Target: methionyl-tRNA formyltransferase from the Terrabacteria group (the sequence may cover only one domain): MSKIIFMGTPDFSTSILEMLIEKEEVIAVVTQPDRPVGRKRVLTPPPVKQVAVAHQIPVYQPEKLVHSDELEQLLAMECDLIVTAAFGQLLPEQLLEHPRFWCCKRTRILIT

Starting antibody Fv, heavy (H:) and light (L:) chains, each numbered sequentially as shown: VH: EVQLVQSGAEVKKPGASVKVSCKASGYIFTIATIYWVRQAPGQGLEWIGEIDPKNGNTNFNEKFKSRATLTVDTSTSTAYLELSSLRSEDTAVYYCARKQPHGYWGQGTLVTVSS VL: DIQMTQSPSSLSASVGDRVTITCKASQNVRRRLAWFQQKPGKAPKGLIYSARFLSSGVPSRFSGSGSGTDFTLTISSLQPEDFATYYCQQDFSDTLTFGQGTKVEIK

The two are predicted to dock like this:
Amino acid sequence: MSKIIFMGTPDFSTSILEMLIEKEEVIAVVTQPDRPVGRKRVLTPPPVKQVAVAHQIPVYQPEKLVHSDELEQLLAMECDLIVTAAFGQLLPEQLLEHPRFWCCKRTRILIT
Amino acid sequence: EVQLVQSGAEVKKPGASVKVSCKASGYIFTIATIYWVRQAPGQGLEWIGEIDPKNGNTNFNEKFKSRATLTVDTSTSTAYLELSSLRSEDTAVYYCARKQPHGYWGQGTLVTVSS
Amino acid sequence: DIQMTQSPSSLSASVGDRVTITCKASQNVRRRLAWFQQKPGKAPKGLIYSARFLSSGVPSRFSGSGSGTDFTLTISSLQPEDFATYYCQQDFSDTLTFGQGTKVEIK
Repeated sequence: MSKIIFMGTPDFSTSILEMLIEKEEVIAVVTQPDRPVGRKRVLTPPPVKQVAVAHQIPVYQPEKLVHSDELEQLLAMECDLIVTAAFGQLLPEQLLEHPRFWCCKRTRILIT
Repeated sequence: EVQLVQSGAEVKKPGASVKVSCKASGYIFTIATIYWVRQAPGQGLEWIGEIDPKNGNTNFNEKFKSRATLTVDTSTSTAYLELSSLRSEDTAVYYCARKQPHGYWGQGTLVTVSS
Repeated sequence: DIQMTQSPSSLSASVGDRVTITCKASQNVRRRLAWFQQKPGKAPKGLIYSARFLSSGVPSRFSGSGSGTDFTLTISSLQPEDFATYYCQQDFSDTLTFGQGTKVEIK
């Protein structure tokens, strides 16, 4: 089983995350911060966060990943792959080169 | 600031055991692997093994696997190396280090094995 | 195990010189290569991680390059405080290995 850091935010990314949780070892999830939603502006967790919490996977929600404390923590983790699916922020080169094998940006790689 | 602080120097007789501690601070202890290295006088660096503090999983250099024990205490953010059946060639400075990134090392612990 | 071979084993250079140290891995380690500096009587200090990124607090005269099996540490203008032994290390495999070291002496 590969150690994976998953990065994604919207609902359509959750099916990829759930498949990875089933088949591999998801060690961390990176997603956008909770945002106000609706007319009452209720702080709402991203769909990816909701899946991660339900599976007791650590969640990282930097406002900006570049130069963040969250980046330093992610770089300290050993991982085999980084999988991104609509995360919504630029990935610094240190993180792109961090996984033992590579950073995967497309869901097609996981399906094929 | 990330720091790894090791226990003091030890003098042991052949056949004894030694236990070296490595207290980590300045980061979340469970996110990063701790590895152990030794350096005999005038020699290079020799990897002993490593431990993942999150789950206790270990990898060892085969040379040490039968004699080395790695443990962690997450409540005190401390890693331990225990080396048994000591011989004179085990005389070295023993280091702990955090595996990723920036290369943080403890100050070293001299272990002297003499009859 | 993946063997790491450094060249040269030692060198002498003057302040201001450009110094290049190489490290060859016996197998492809991608960019899972770190460089460390060790002064006499001191613990090693991290210089470079992931082949090319400077560790925190390391002067910009240090740089790393390479991927796969061939790696280089460069000191662009040698300073008196750079007298030390330099080690490469791979962490691609489950068994970490170090190069034998390169001793840099100041003339």

Every structure and every outcome described here was computed, and none was measured in a laboratory. Residues without a prefix belong to the target.

## Candidate 1: H:I31W, L:R30M

The starting design served as the first reference. In it, H:Ile31 in CDR-H1 rested against Gln73 and Ala76, and L:Arg30 in CDR-L1 lay against Phe101. The changes put a large aromatic at the first position and an uncharged, flexible side chain at the second.

The candidate was strongly disfavored by the calculation, and the reference stayed as it was. Neither new residue could be placed reliably, so there were no contacts to interpret. Tryptophan's extra bulk may have suited the spot poorly, but the loss of charge at L:30 came with it.

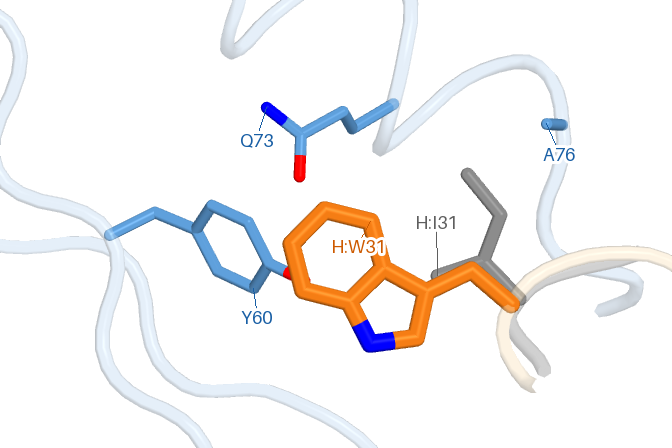
H:I31W laid onto the earlier design's pose, with the old side chain in gray, the new one in orange and target residues Tyr60, Gln73 and Ala76 in blue. Dashes in these pictures mark polar contacts in a single prediction; the text counts only contacts that most of the models share.

## Candidate 2: H:I28N, H:I31L, L:R30E, L:F92Y

Here H:Ile28 had only light contact with Gln73, while H:Ile31 sat on Gln73 and Ala76. On the light chain, L:Arg30 lay against Phe101. L:Phe92 in CDR-L3 rested on Arg100 and Phe101, and its backbone hydrogen-bonded to Arg100.

This candidate underperformed the reference by a wide margin in silico and was not carried forward. None of the four new residues had a trustworthy position. L:R30E reversed a charge, which may have contributed, but the four changes cannot be separated.

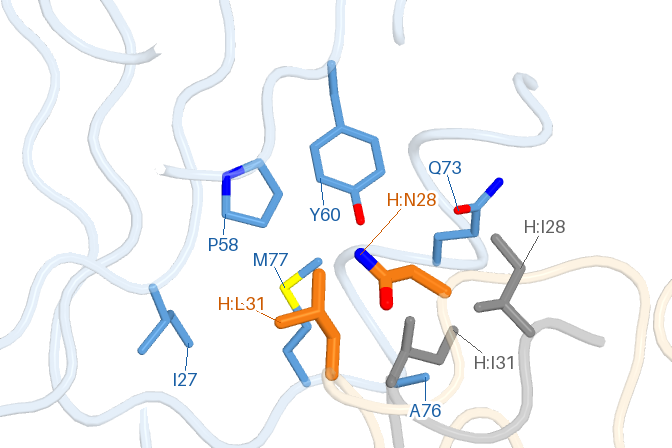
H:I31L and H:I28N, shown with target residues Ile27, Pro58, Tyr60, Gln73, Ala76 and Met77.

## Candidate 3: H:T33S, H:N55Y

H:Thr33 in CDR-H1 made slight contact with Glu78. H:Asn55 in CDR-H2 had no lasting contact with the target.

The pair was predicted to bind worse than the reference, which was kept. H:Ser33 touched Glu78 as lightly as threonine had, and H:Tyr55 just reached Glu25. These contacts do not account for the drop.

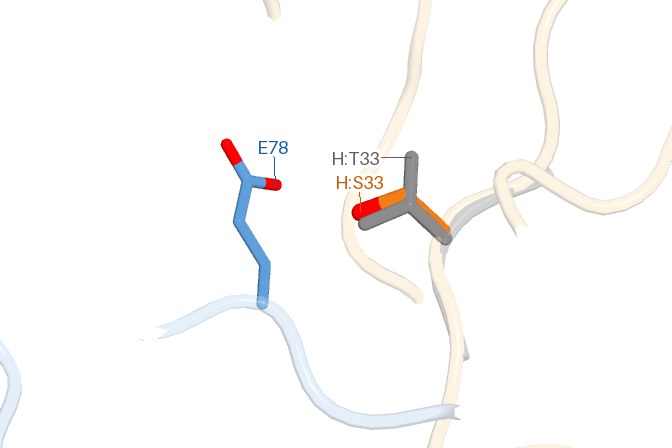
H:T33S, shown with target residue Glu78.

## Candidate 4: H:I28T, L:R30F, L:R52K, L:F92D

H:Ile28 brushed Gln73, and L:Arg30 lay on Phe101. L:Arg52 in CDR-L2 formed salt bridges with Glu93 and Glu97. L:Phe92 covered Arg100 and Phe101 and held Arg100 through its backbone.

The calculation disfavored the combination, so the reference did not change. H:Thr28 and L:Lys52 kept the contacts of the residues they replaced, but L:Phe30 moved to Cys103 and Lys105, and L:Asp92 lost steady contact altogether. Elsewhere, H:Tyr104 gained a hydrogen bond to Glu72, while L:Arg32 lost its bond to the backbone of His98. Losing the aromatic surface at L:92 was one plausible cost among several.

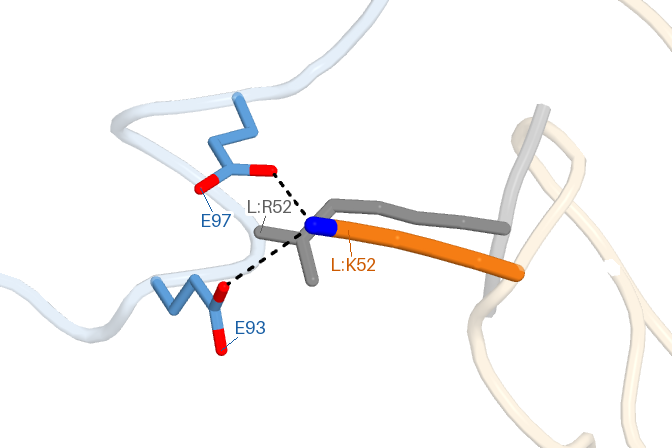
L:R52K, shown with target residues Glu93 and Glu97.

## Candidate 5: H:Q100N, H:H102Y, L:S55Q, L:F92D

In CDR-H3, H:Gln100 lightly touched Leu75, Ala76 and His98, and H:His102 hydrogen-bonded to Glu72. L:Ser55 had no steady contact. L:Phe92 again supplied packing on Arg100 and Phe101 plus a backbone bond to Arg100.

In silico, the candidate fell far short of the reference, which remained in place. No dependable position emerged for any of the new residues. Asparagine is shorter than glutamine and aspartate lacks phenylalanine's aromatic ring, but the model could not show whether either difference mattered.

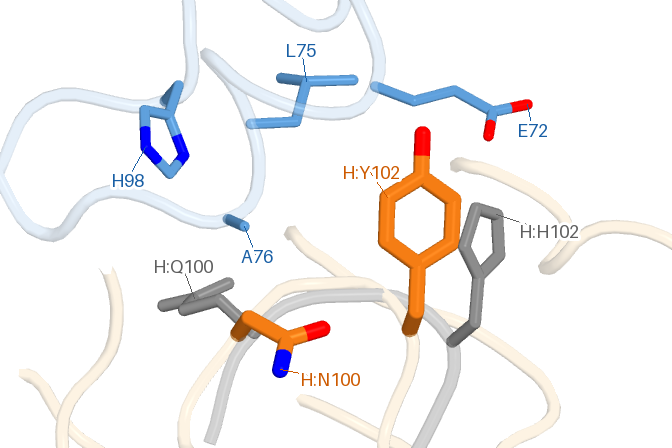
H:Q100N and H:H102Y, shown with target residues Glu72, Leu75, Ala76 and His98.

## Candidate 6: L:D94N

This single change in CDR-L3 replaced an acid with its neutral counterpart. L:Asp94 had made only marginal contact with Arg100.

The candidate was predicted to bind about as well as the reference, and L:Asp94 was retained. L:Asn94 had no steady contact with the target. The original contact was probably too slight for its loss to matter much.

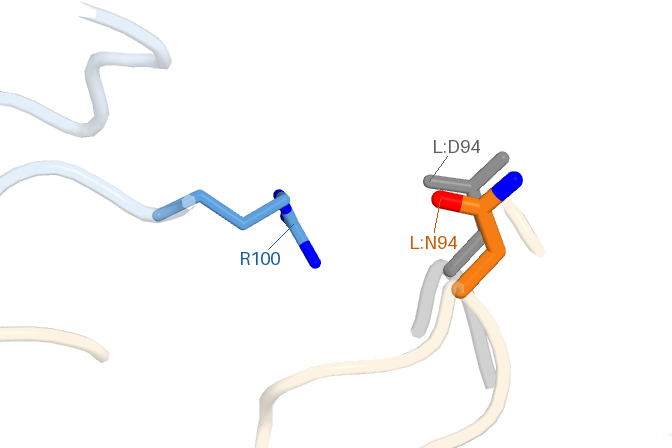
L:D94N, shown with target residue Arg100.

## Candidate 7: H:K99H, H:Q100I

H:Lys99 lay against Glu78 and formed a salt bridge with it. Its neighbor H:Gln100 lightly touched Leu75, Ala76 and His98.

The pair was heavily disfavored by the calculation and was dropped. Neither replacement could be positioned with confidence. Histidine is mostly uncharged at neutral pH, so a weaker attraction to Glu78 was a possible cause, though H:Q100I also removed a polar side chain.

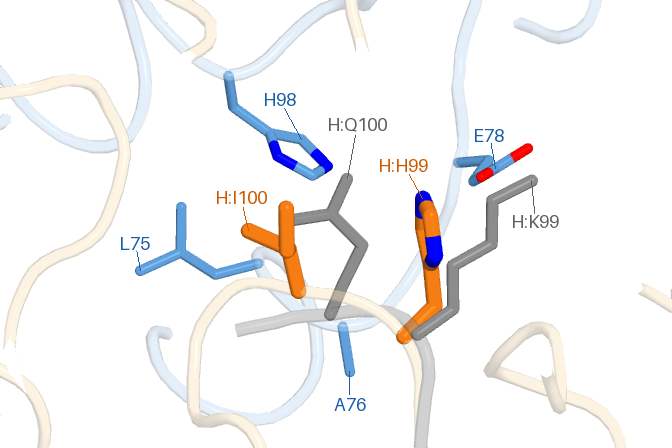
H:K99H and H:Q100I, shown with target residues Leu75, Ala76, Glu78 and His98.

## Candidate 8: H:E50R, L:R31K

H:Glu50 in CDR-H2 sat near Glu78, acid facing acid. L:Arg31 in CDR-L1 formed a salt bridge with Glu97.

The candidate outperformed the reference in silico and became the new reference. H:Arg50 formed a salt bridge with Glu78, and L:Lys31 kept the one with Glu97 while also resting against that residue. H:Tyr35 gained a hydrogen bond to Glu78, whereas H:Lys99 lost its salt bridge there. Turning a like-charge clash into an attraction was the likeliest benefit, though L:R31K was not tested separately.

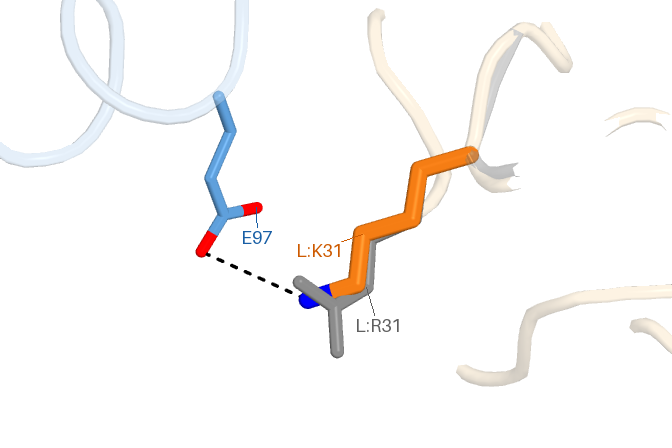
L:R31K, shown with target residue Glu97.

## Candidate 9: L:F53G

L:Phe53 in CDR-L2 spread over Glu93, Gln94 and Glu97. This change, made alone, removed the whole side chain.

It was predicted to bind far worse, and the reference kept its phenylalanine. L:Gly53 had no steady contact. L:Tyr49 gained a hydrogen bond to Gln94, but H:Ile31 lost its packing on Met77 and L:Arg30 its packing on Phe101. The missing aromatic surface probably explained much of the loss.

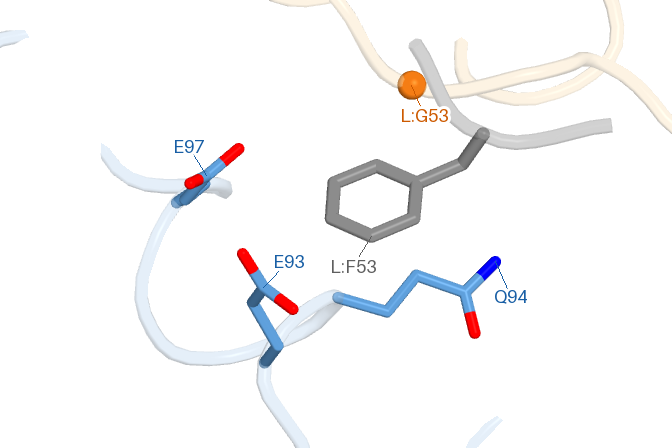
L:F53G, shown with target residues Glu93, Gln94 and Glu97.

## Candidate 10: L:R52Q, L:F92V

L:Arg52 held Glu93 and Glu97 through salt bridges. L:Phe92 rested on Arg100 and Phe101, with a backbone hydrogen bond to Arg100.

Together the changes underperformed badly in silico, and the reference stood. L:Gln52 only grazed Glu93, L:Val92 only grazed Arg100, and L:Lys31 lost its salt bridge with Glu97. Neutral glutamine cannot form a salt bridge, a likely part of the loss, but the share due to L:F92V was unclear.

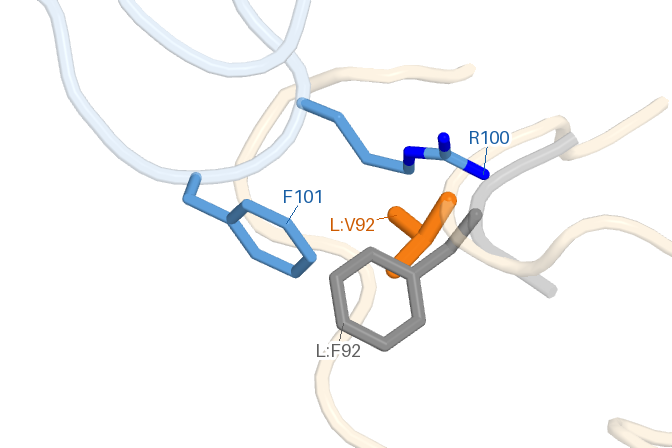
L:F92V, shown with target residues Arg100 and Phe101.

## Candidate 11: H:D52E, L:S93E

H:Asp52 in CDR-H2 formed a salt bridge with Lys3. L:Ser93 in CDR-L3 came into light contact with Arg100.

The calculation disfavored this pair, and neither change was adopted. H:Glu52 preserved the salt bridge, and L:Glu93 touched Arg100 as lightly as serine had. The listed contacts gave no explanation for the worse result.

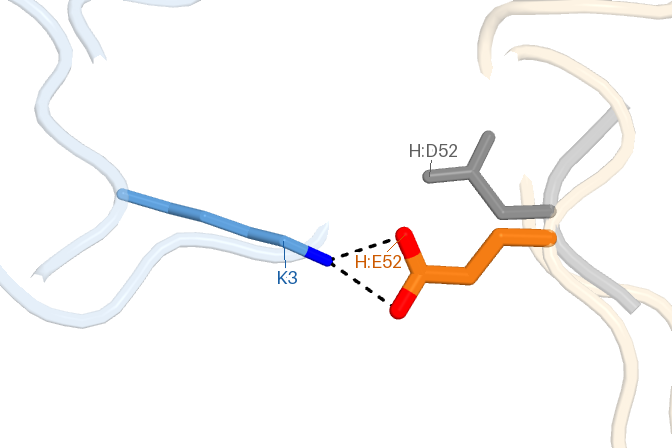
H:D52E, shown with target residue Lys3.

## Candidate 12: L:S50T

L:Ser50 in CDR-L2 made slight contact with Glu97. The change, made alone, kept the hydroxyl and added a methyl group.

It was predicted to bind better and became the reference. L:Thr50 rested firmly against Glu97. The extra methyl group probably supplied the added contact.

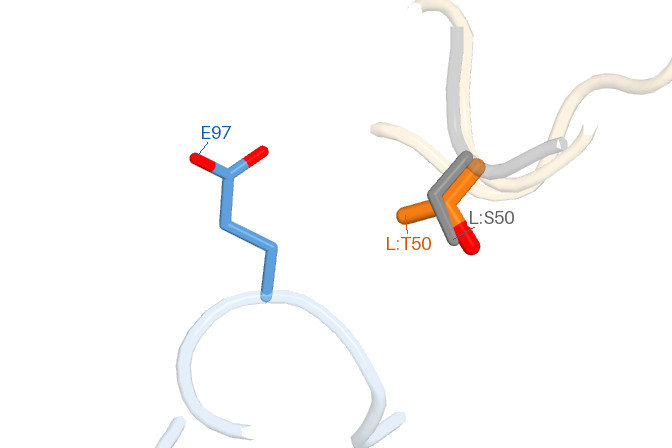
L:S50T, shown with target residue Glu97.

## Candidate 13: H:I28T, H:T33N, H:Y35M, H:K99R

Three of these changes fell in CDR-H1 and one in CDR-H3. H:Ile28 lightly touched Gln73, H:Thr33 lay against Glu78, and H:Tyr35 hydrogen-bonded to Glu78. H:Lys99 no longer had a steady contact.

The set was favored by the calculation and replaced the reference. H:Asn33 formed a hydrogen bond to Glu78, H:Thr28 kept its light touch on Gln73, and neither H:Met35 nor H:Arg99 held the target steadily. H:Gln100 gained a hydrogen bond to the backbone of Leu75. Asparagine's polar side chain may have made up for the bond lost at H:35, but none of the four changes was isolated.

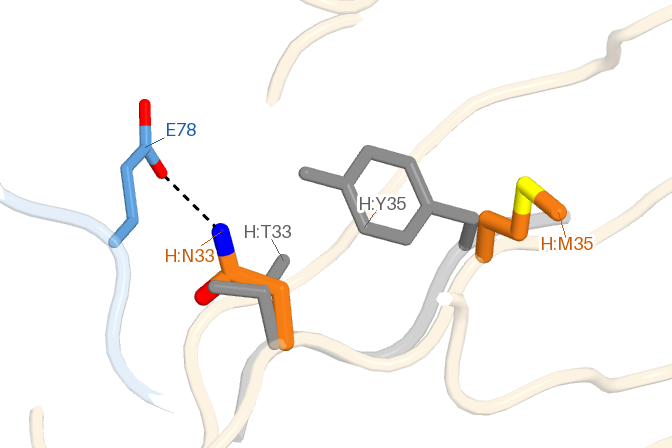
H:T33N and H:Y35M, shown with target residue Glu78.

## Candidate 14: H:R98Y, L:R32G

H:Arg98 in CDR-H3 had minor contact with Ala76. L:Arg32 in CDR-L1 hydrogen-bonded to the backbone of His98 and lay against Arg100.

The candidate was predicted to bind much worse, leaving the reference intact. H:Tyr98 did settle on Ala76, but L:Gly32 only skimmed Pro99. H:Ile31 lost its contact with Ala76, and H:Gln100 lost its hydrogen bonds to His98 and the backbone of Leu75. Glycine has no side chain to replace arginine's contacts, which probably hurt, although H:R98Y may have contributed.

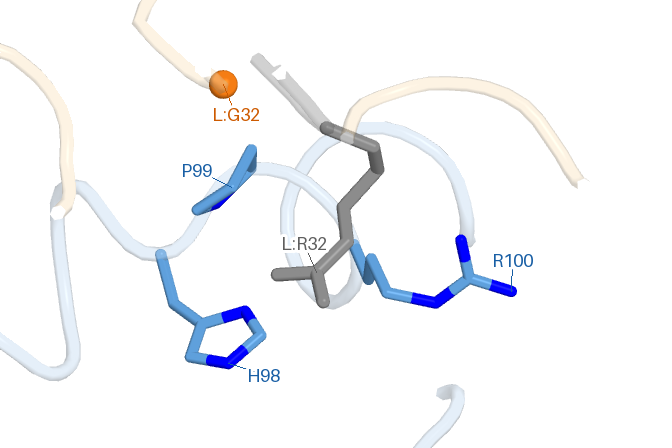
L:R32G, shown with target residues His98, Pro99 and Arg100.

## Candidate 15: H:Q100F, L:R52K, L:F53Y, L:F92W

H:Gln100 hydrogen-bonded to His98 and to the backbone of Leu75. L:Arg52 bridged to Glu93 and Glu97, L:Phe53 covered Glu93, Gln94 and Glu97, and L:Phe92 held Arg100 and Phe101.

This combination was far inferior to the reference in silico and was set aside. H:Phe100 lay on His98 without the hydrogen bonds, and L:Lys52 kept only the bridge to Glu93. L:Tyr53 retained its packing and gained a hydrogen bond to Glu97. L:Trp92 kept the backbone bond to Arg100 but lost Phe101. Phenylalanine's inability to hydrogen-bond through its side chain was one likely cost.

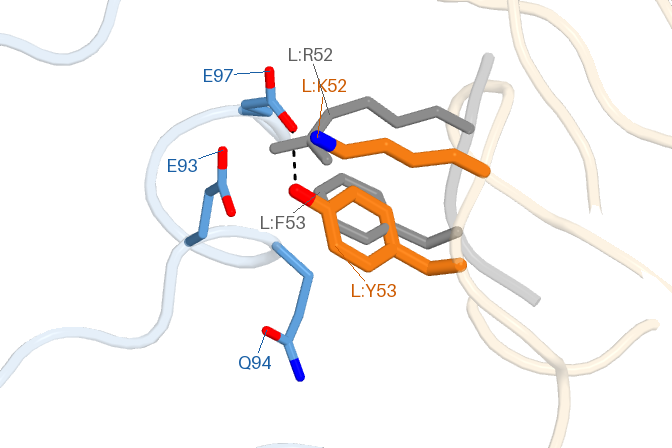
L:F53Y and L:R52K, shown with target residues Glu93, Gln94 and Glu97.

## Candidate 16: H:R50E, H:Q100R, L:T50S, L:F92E

H:Arg50 formed a salt bridge with Glu78, and H:Gln100 hydrogen-bonded to His98 and the backbone of Leu75. L:Thr50 sat on Glu97, while L:Phe92 packed on Arg100 and Phe101 and bonded to Arg100 through its backbone.

The calculation disfavored the set by a large margin, and the reference was retained. H:Glu50 again put an acid near Glu78. H:Arg100 formed a salt bridge with Glu78, but H:Asn33 lost its hydrogen bond there. L:Ser50 and L:Glu92 made only faint contact with Glu97 and Arg100. Restored charge repulsion at H:50 was a plausible contributor.

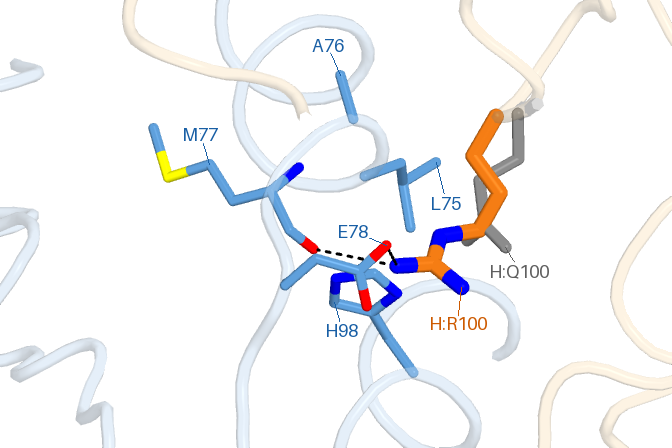
H:Q100R, shown with target residues Leu75, Ala76, Met77, Glu78 and His98.

## Final design

Candidate 13 was the overall best, predicted to bind far better than the starting design. It combined H:E50R and L:R31K, then L:S50T, then H:I28T, H:T33N, H:Y35M and H:K99R: VH: EVQLVQSGAEVKKPGASVKVSCKASGYTFTIANIMWVRQAPGQGLEWIGRIDPKNGNTNFNEKFKSRATLTVDTSTSTAYLELSSLRSEDTAVYYCARRQPHGYWGQGTLVTVSS VL: DIQMTQSPSSLSASVGDRVTITCKASQNVRKRLAWFQQKPGKAPKGLIYTARFLSSGVPSRFSGSGSGTDFTLTISSLQPEDFATYYCQQDFSDTLTFGQGTKVEIK

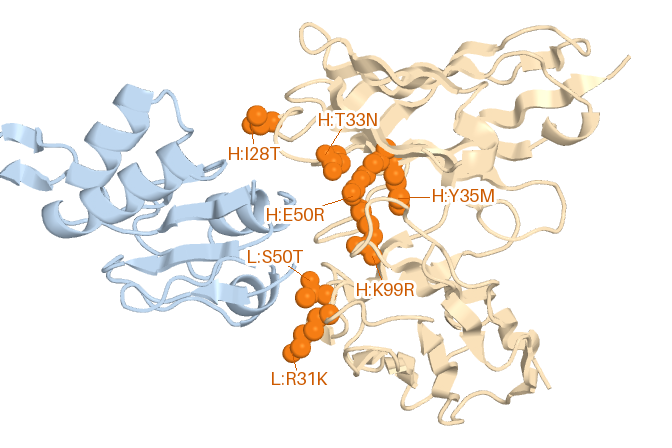
The whole final complex, with the target in pale blue, the binder in pale orange and the side chains that differ from the start as orange spheres.

## What this target wants from a binder

The predictions favored positive charge opposite the target's acids. Arginine at H:50 suited Glu78 and glutamate did not, although both comparisons included other changes. On the light chain, Arg52 and Lys31 answered Glu93 and Glu97. Lysine at L:52 could keep salt bridges but appeared only in losing combinations, and neutral glutamine lost them.

The clearest single-change lessons came from CDR-L2. An aromatic at L:53 was strongly favored over glycine, while tyrosine there remained unresolved. Threonine at L:50 was favored over serine.

Phenylalanine at L:92 paired packing on Arg100 and Phe101 with a backbone hydrogen bond. Every replacement lost, but always alongside other changes. L:Arg32, which reached His98 and Arg100, also looked worth keeping, though L:R32G was never tested alone.

On the heavy chain, the predictions favored keeping Ile31 against Gln73, Ala76 and Met77, and the polar Gln100 near Leu75 and His98, again with evidence only from combinations. Asn33 offered a hydrogen bond to Glu78, and Asp52 a salt bridge to Lys3. L:94 appeared tolerant of a neutral side chain.

The predictions advised against placing acids near Glu78, stripping aromatic surface from L:53, or giving up the light-chain charges that face Glu93 and Glu97. They also showed that keeping a contact was no guarantee: H:D52E, paired with L:S93E, kept its salt bridge and still fared worse.